# Tuning a minibinder against a PadR family regulator

The target is a PadR family transcriptional regulator from Gemmatimonadales, possibly a single domain of the protein. The site is a largely hydrophobic surface of helices and loops, edged with charged residues.

Target sequence: MPRASRPKSELLKGTLDMLILRSLTVQPMHGYAVATHIERLSAEVLTVEQGSLYPALERLLKRGLVTSRWRETPTGRRARYYTVTAAGRRHLGQEISSFDRVLMAIKAVMRQA

Starting binder, 76 residues in three helices: SEAEEREFLIFLGQALAITAYLTWMDQGGTDPEALREVERHVARFEEAVRRGASLDEMQEILRELAAFIRELKARA

Predicted structure:
């Protein structure tokens, strides 16, 4: 039997990836700064766990949607900073449009029920 | 910038709206009161976007939508 795939969990994974990309469009950030930005801006609607954050950043690196390099933080410590690429910006735009279409389709189905 | 923050919240709100509907469907899709609650929260968010509500108001709406989703999941 094929492995079950639930659209809800895939959308949630894609949501974190897109929020990371959106955050990085502001400026390059190290991982902790990205997590803090998402949590603060979402008014704690989202809690970004390390176990979700760093796998998401690795996925984005592997797909070429972000790059990274070591830099000094404002406190003088070294951290891996991430930067969104042009491909990352294009992907973010495509996914935003996709979420719009999904929501519209769901509402259309609900009206017929 | 404020425009970027607004776009972040709009995207998050769309993701939460989808999640609310999918949660209701995943629980069988047969509780009309729960569906009305989902629709109220989603409509509140969409109206705030159309109106150009402040970031603070949008954050509060999304906080309440997220709390509703957690409560809805707990009913199962």
């Amino acid at each position: 039997m094929p492995r079950a795939s639930r659209p809800k969990s895939e959308l949630l994974k894609g949501t974190l990836d897109m929020l990371i990309l959106r955050s990085l469009t502001v400026q390059p950030m190290h991982g902790y700064a990205v997590a803090t930005h998402i949590e603060r801006l979402s008014a704690e609607v989202l809690t970004v766990e390390q176990g979700s954050l760093y796998p998401a950043l690795e996925r984005l690196l592997k797909r070429g949607l972000v790059t990274s390099r070591w830099r000094e933080t404002p406190t003088g410590r070294r951290a891996r900073y991430y930067t969104v690429t042009a491909a990352g910006r294009r992907h973010l735009g495509q996914e935003i449009s996709s979420f719009d279409r999904v929501l519209m389709a769901i509402k259309a189905v609900m009206r017929q029920a | 910038s404020e425009a970027e923050e607004r776009e972040f919240l709009i995207f998050l709100g769309q993701a939460l709206a989808i999640t609310a509907y999918l949660t209701w469907m995943d629980q069988g899709g047969t509780d009309p009161e729960a569906l009305r609650e989902v629709e109220r929260h989603v409509a509140r968010f969409e109206e705030a976007v159309r109106r150009g509500a402040s970031l603070d108001e949008m954050q509060e709406i999304l906080r309440e939508l997220a709390a509703f989703i957690r409560e809805l999941k707990a009913r199962a």

Every structure here, and every gain, loss or tie in binding, is a computational estimate rather than a measurement. Each trial changes the binder and is compared with the baseline, the best design up to that point.

## Trial 1: Q14K

Q: Is Q14K expected to increase the binder's affinity for the target?

A: Yes, an increase is expected. Gln14, in the binder's first helix, only grazes target Ile96, Phe99 and Asp100. Lysine forms a salt bridge with Asp100, a charge pairing that probably explains the gain. Binder Glu7 loses its bridge to target Arg22, but Q14K enters the baseline.

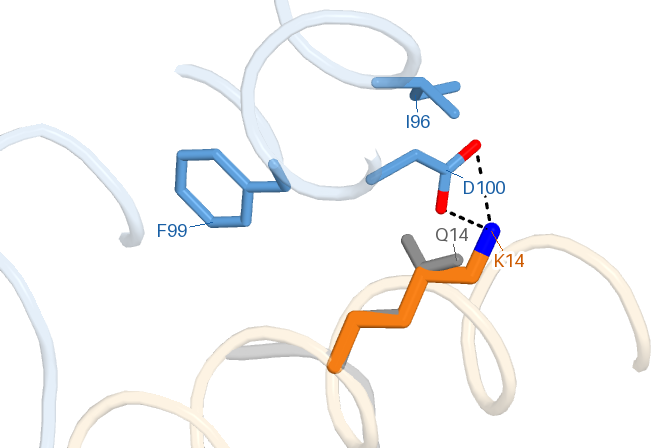
Q14K beside target Ile96, Phe99 and Asp100, with the old side chain gray, the new one orange and target residues blue. The close-ups each come from a single predicted structure, whose polar contacts are dashed; the description keeps to bonds found in a majority of the models.

## Trial 2: K73Y

Q: What happens to binding in the K73Y variant?

A: It likely goes down. Lys73, in the binder's third helix, hydrogen-bonds to the side chain and backbone of target Ser9. Tyrosine instead leans on target Lys8 and bonds to its backbone. Binder Ile18 and Thr19 also lose contacts with this loop, suggesting that the ring unsettles it. Lysine stays.

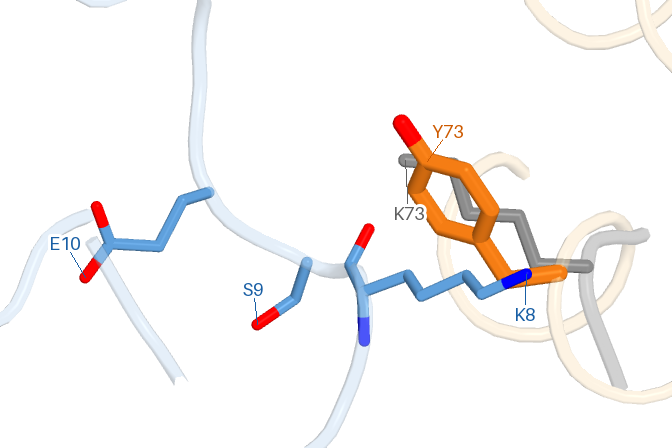
K73Y with target Lys8, Ser9 and Glu10.

## Trial 3: E5D

Q: Will E5D let the binder engage the target more strongly?

A: Yes, more strongly, the prediction says. Glu5, early in the binder's first helix, touches target Leu41 and forms a salt bridge with Arg40. The shorter aspartate keeps only the Leu41 contact, while binder Lys73 gains a bridge to target Glu10. This exchange does not clearly explain the improvement. E5D is kept.

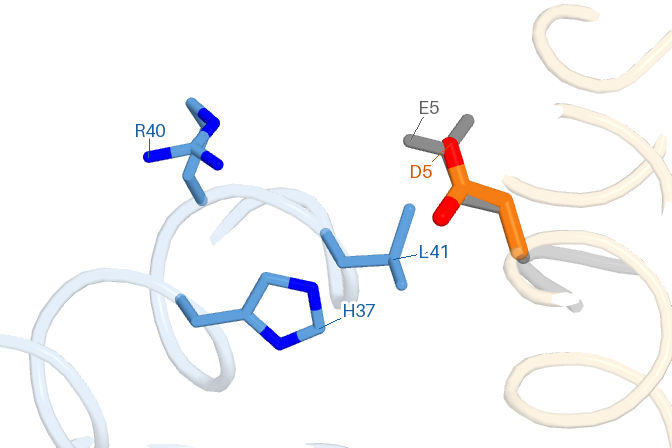
E5D with target His37, Arg40 and Leu41.

## Trial 4: A76Q

Q: Is the binder worse than the baseline after A76Q?

A: No, it is predicted to bind about the same. Neither alanine nor glutamine at the binder's last position makes a lasting contact with the target. Alanine stays.

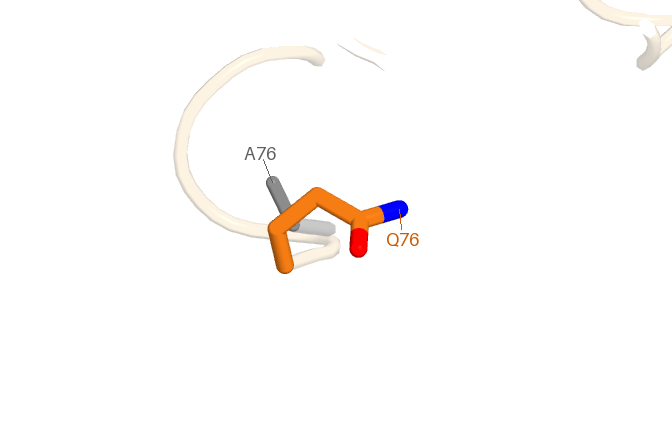
A76Q, with no target residue near enough to draw.

## Trial 5: E4W, A15N and R70Y

Q: Frankly, are E4W, A15N and R70Y bad news for binding?

A: Yes, predicted binding suffers badly. In the binder's first helix, Glu4 touches target Val26, whereas tryptophan also covers Arg22, Ser23, His37 and Leu41. Asn15 keeps alanine's contact with target Phe99 and adds a hydrogen bond to Thr15. In the third helix, Tyr70 meets target Arg6, where arginine brushed Glu10 and Val45.

Binder Ile18 loses target Leu12, but the mostly added contacts do not explain so large a drop. No single change can be blamed, and all are discarded.

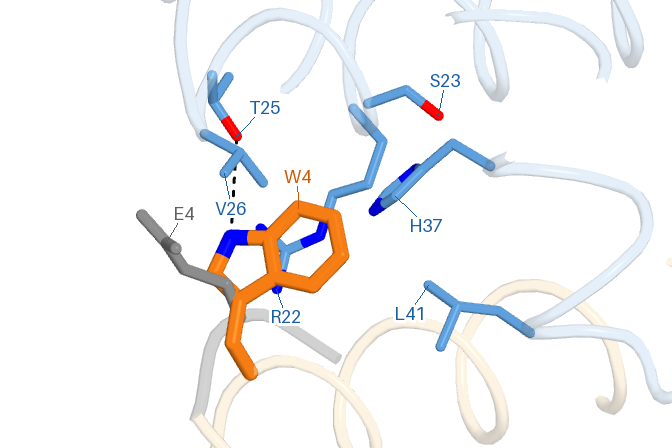
E4W with target Arg22, Ser23, Val26, His37 and Leu41.

## Trial 6: R63E

Q: Is R63E affinity-enhancing, affinity-reducing or affinity-neutral?

A: Affinity-reducing, by prediction. Arg63, in the binder's third helix, skims target Ala43 and Val45, and glutamate presses closer to both. A carboxylate beside nonpolar side chains may give up water without gaining a partner. Arginine stays.

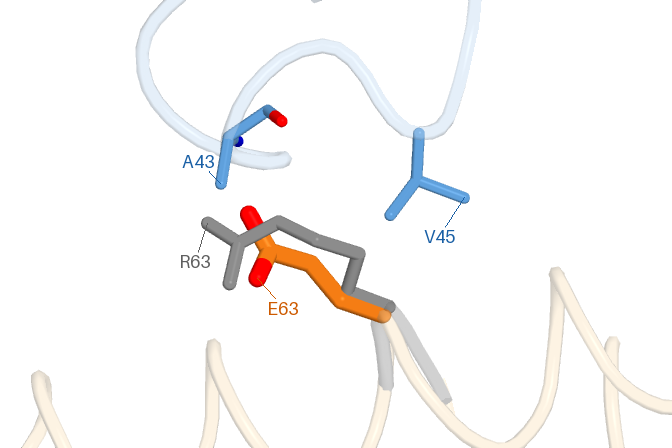
R63E with target Ala43 and Val45.

## Trial 7: L12F and A15S

Q: Are L12F and A15S expected to increase affinity?

A: Yes, an increase is expected. Both sit in the binder's first helix. Leu12 touches target Ser42 and Leu46, and phenylalanine extends that reach to Leu19 and Val45. Ser15 retains alanine's contact with target Phe99 and hydrogen-bonds to Thr15. Fuller hydrophobic packing and a compact polar partner could each help, but their shares are unknown. Both join the baseline.

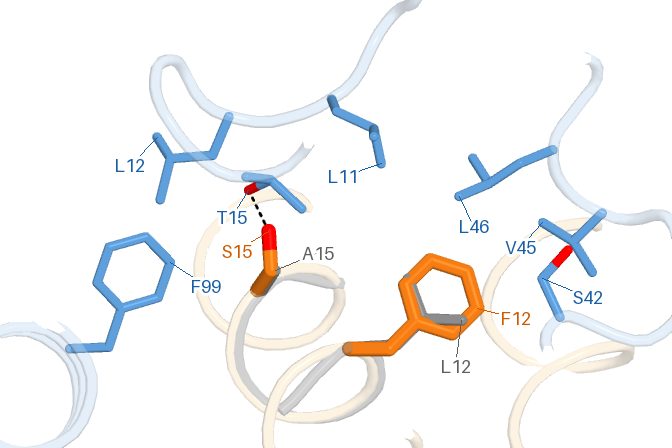
L12F and A15S with target Thr15, Ser42, Val45, Leu46 and Phe99.

## Trial 8: F11L, F45Y and K73R

Q: What happens to binding with F11L, F45Y and K73R?

A: It likely goes up. In the binder's first helix, Leu11 keeps phenylalanine's contacts with target Met18, Leu19 and Phe99 but gives up Thr15 and Ile96. Binder position 45, in the second helix, has no stable target contact before or after. Binder Arg73 loses lysine's bridge to target Glu10 and only brushes the loop. These sparser contacts do not account for the gain, and no one change earns the credit. All are carried forward.

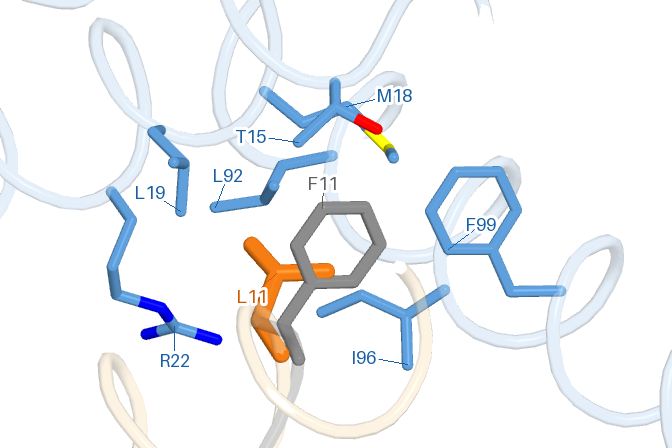
F11L with target Thr15, Met18, Leu19, Ile96 and Phe99.

## Trial 9: S15Y

Q: Will S15Y let the binder engage the target more strongly?

A: No, weaker engagement is predicted. Binder Ser15 hydrogen-bonds to target Thr15. Tyrosine loses that bond and lies against target Leu11, Leu12 and Thr15. Meanwhile, binder Phe12 loses target Leu19, and binder Ile18 loses target Leu12. The ring probably crowds a tight space, so serine stays.

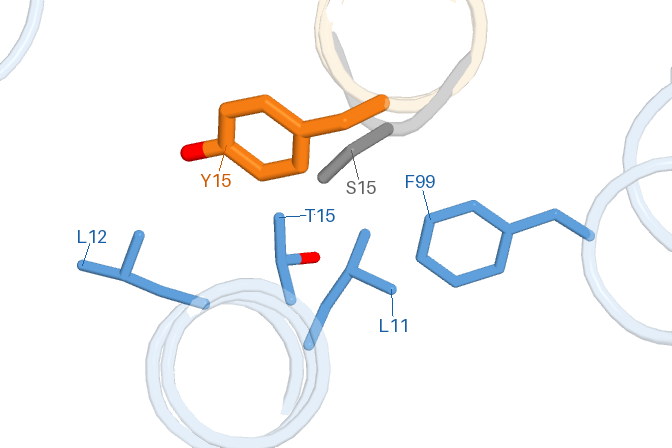
S15Y with target Leu11, Leu12, Thr15 and Phe99.

## Trial 10: I69V

Q: Is the binder worse than the baseline after I69V?

A: No, its modelled binding is about the same. Neither side chain at this third-helix position holds a steady target contact, so removing a methyl group probably matters little. Isoleucine stays.

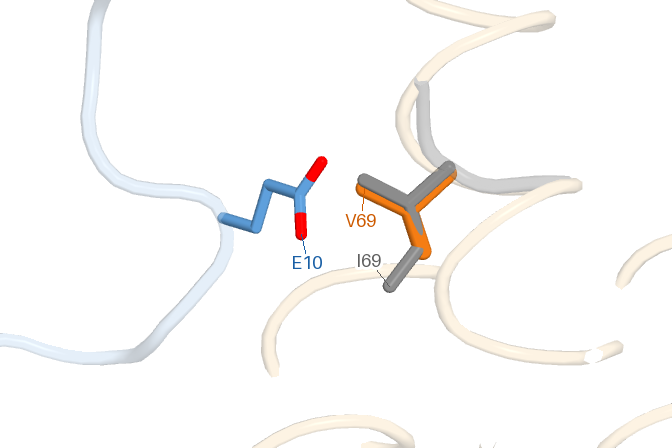
I69V with target Glu10.

## Trial 11: R70T

Q: In plain terms, is R70T bad news for binding?

A: No, the prediction is neutral. Binder Arg70 now forms a salt bridge with target Glu10, and threonine loses that contact. Binder Arg73 picks up a hydrogen bond to the Glu10 backbone, which may compensate. The bridge looks dispensable, but the baseline is unchanged.

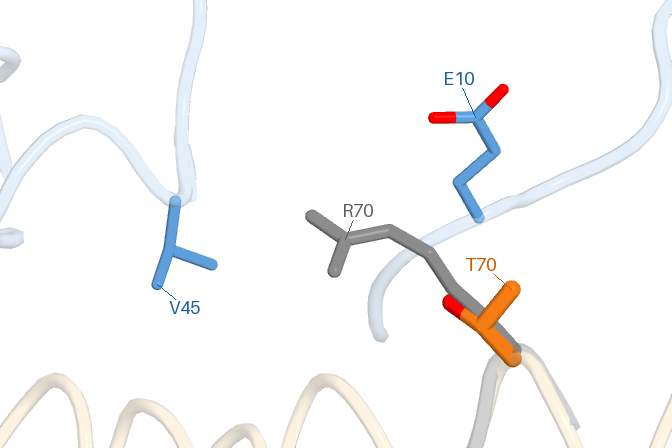
R70T with target Glu10 and Val45.

## Trial 12: L22F

Q: Does L22F count as affinity-enhancing, affinity-reducing or affinity-neutral?

A: Affinity-neutral, as computed. Leu22, late in the binder's first helix, hardly reaches target Leu12 and Ile106. Phenylalanine rests against both, so there appears to be room for a ring, but the added contact brings no clear benefit. Leucine stays.

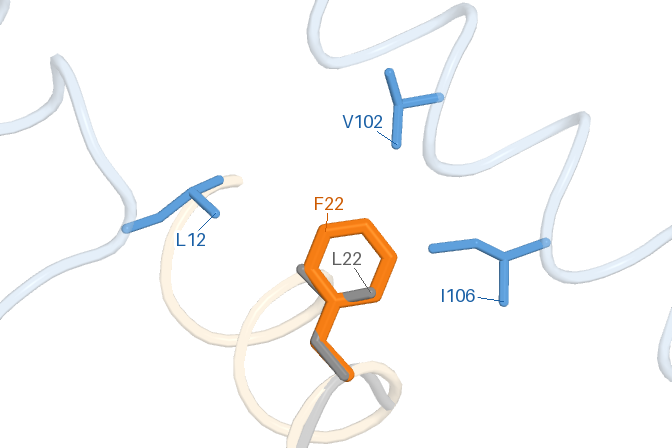
L22F with target Leu12, Val102 and Ile106.

## Trial 13: L11V and K14Y

Q: Are L11V and K14Y expected to increase affinity?

A: No, a decrease is expected. Binder Val11 keeps leucine's contacts with target Met18 and Leu19 but trades Phe99 for Ile96. Binder Tyr14 lies along target Phe99, Asp100 and Leu103, replacing lysine's salt bridge to Asp100 with a hydrogen bond. Losing the charge pair is a plausible cause, given trial 1, but valine may contribute. Neither is kept.

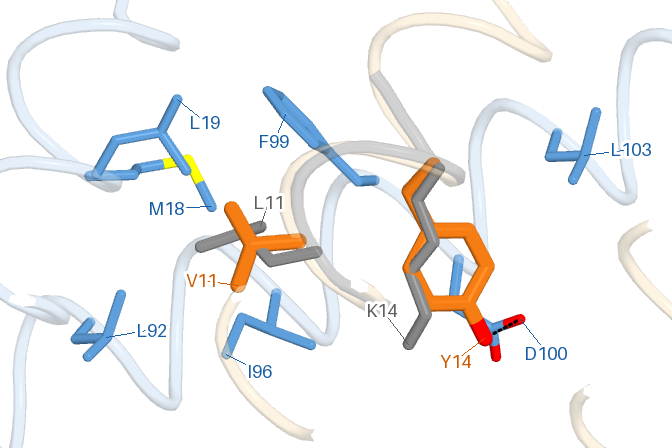
L11V and K14Y with target Met18, Leu19, Ile96, Phe99, Asp100 and Leu103.

## Trial 14: I18V and R73N

Q: What happens to binding with I18V and R73N?

A: It likely goes down. Ile18, in the binder's first helix, spans target Leu12, Phe99, Val102 and Leu103, while valine reaches only the last two. Binder Asn73 touches target Lys8, where arginine skimmed Ser9 and Glu10. An underfilled hydrophobic patch could explain the loss, though the changes are not tested separately. Both are dropped.

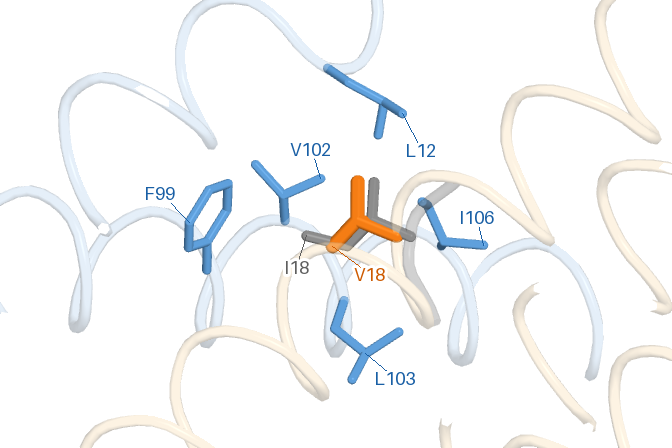
I18V with target Leu12, Phe99, Val102 and Leu103.

## Trial 15: T19S

Q: Will T19S let the binder engage the target more strongly?

A: No, about as strongly in the model. Binder Thr19 hydrogen-bonds to the backbone of target Leu12, and serine bonds to that of Glu10 instead. Either hydroxyl seems able to hold this loop. Threonine stays.

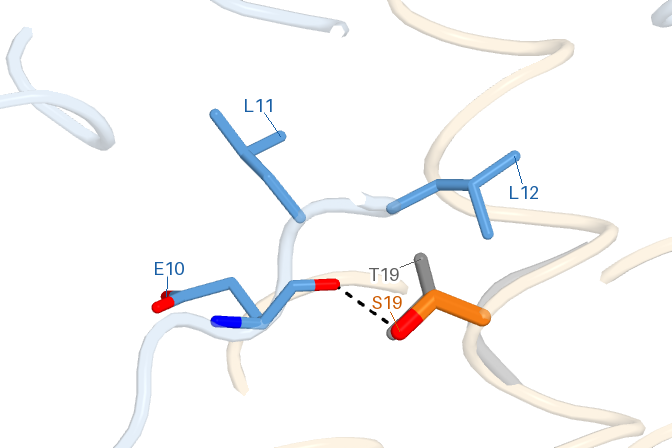
T19S with target Glu10, Leu11 and Leu12.

## Trial 16: L9M, L16V and I18E

Q: Is the binder worse than the baseline after L9M, L16V and I18E?

A: Yes, it is predicted to bind far worse. All sit in the binder's first helix. Met9 grazes target Leu41 just as leucine does, and Val16 loses leucine's faint contact with target Leu11. Glu18 keeps target Phe99 and Val102 but loses isoleucine's contacts with Leu12 and Leu103. A charge in this hydrophobic patch is the likeliest cause, although it is not isolated. None is kept.

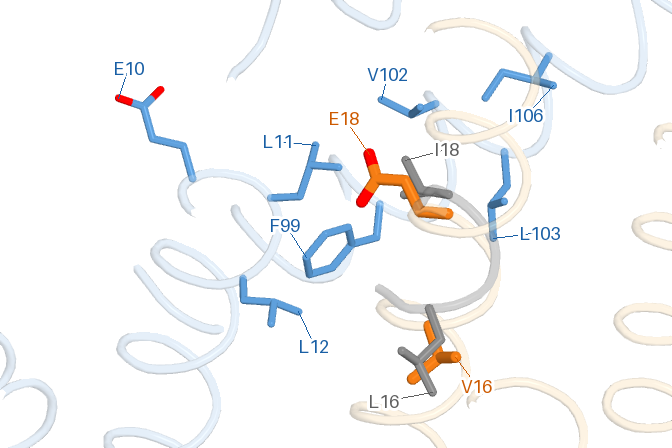
I18E and L16V with target Leu11, Leu12, Phe99, Val102 and Leu103.

## The resulting design

The best design comes from trial 8 and carries E5D, F11L, L12F, Q14K, A15S, F45Y and K73R. It is predicted to bind far better than the start, with a confidently modelled interface.

Final sequence: SEAEDREFLILFGKSLAITAYLTWMDQGGTDPEALREVERHVARYEEAVRRGASLDEMQEILRELAAFIRELRARA

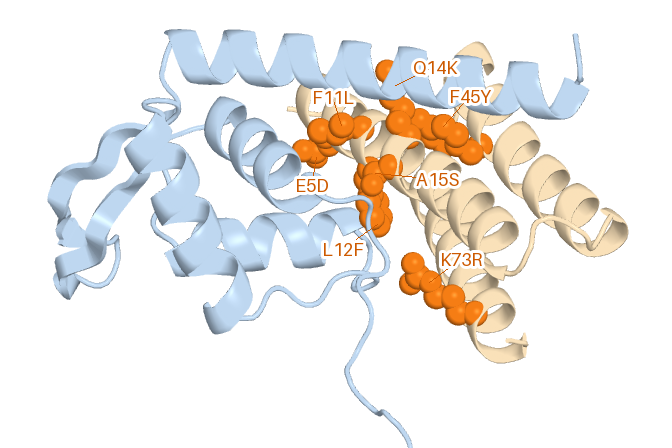
The whole final complex, target pale blue and binder pale orange, with side chains that differ from the start as orange spheres.

## What this target wants from a binder

The predictions favor a first helix with a continuous hydrophobic face. Binder Phe8, Leu11 and Phe12 surround target Leu19 and between them reach Met18, Ile38, Leu41, Val45, Leu46 and Phe99. Binder Ile18 spans target Leu12, Phe99, Val102 and Leu103. Farther along, binder Tyr21, Trp24 and Met25, never varied here, cover the target patch of Leu103, Ile106 and Met110.

The favored polar groups have specific partners: lysine at binder position 14 for target Asp100, a small serine at 15 for target Thr15, and a hydroxyl at 19 for the target's loop backbone. Aspartate is preferred to glutamate at binder position 5, for unclear reasons.

The predictions disfavor tyrosine at binder positions 15 and 73 and glutamate at 63. Combined changes also caution against shrinking or charging Ile18 and against giving up the charge of Lys14. Extra contact alone does not reliably improve predicted binding; what seems to count is a side chain whose size and polarity suit the surface it meets.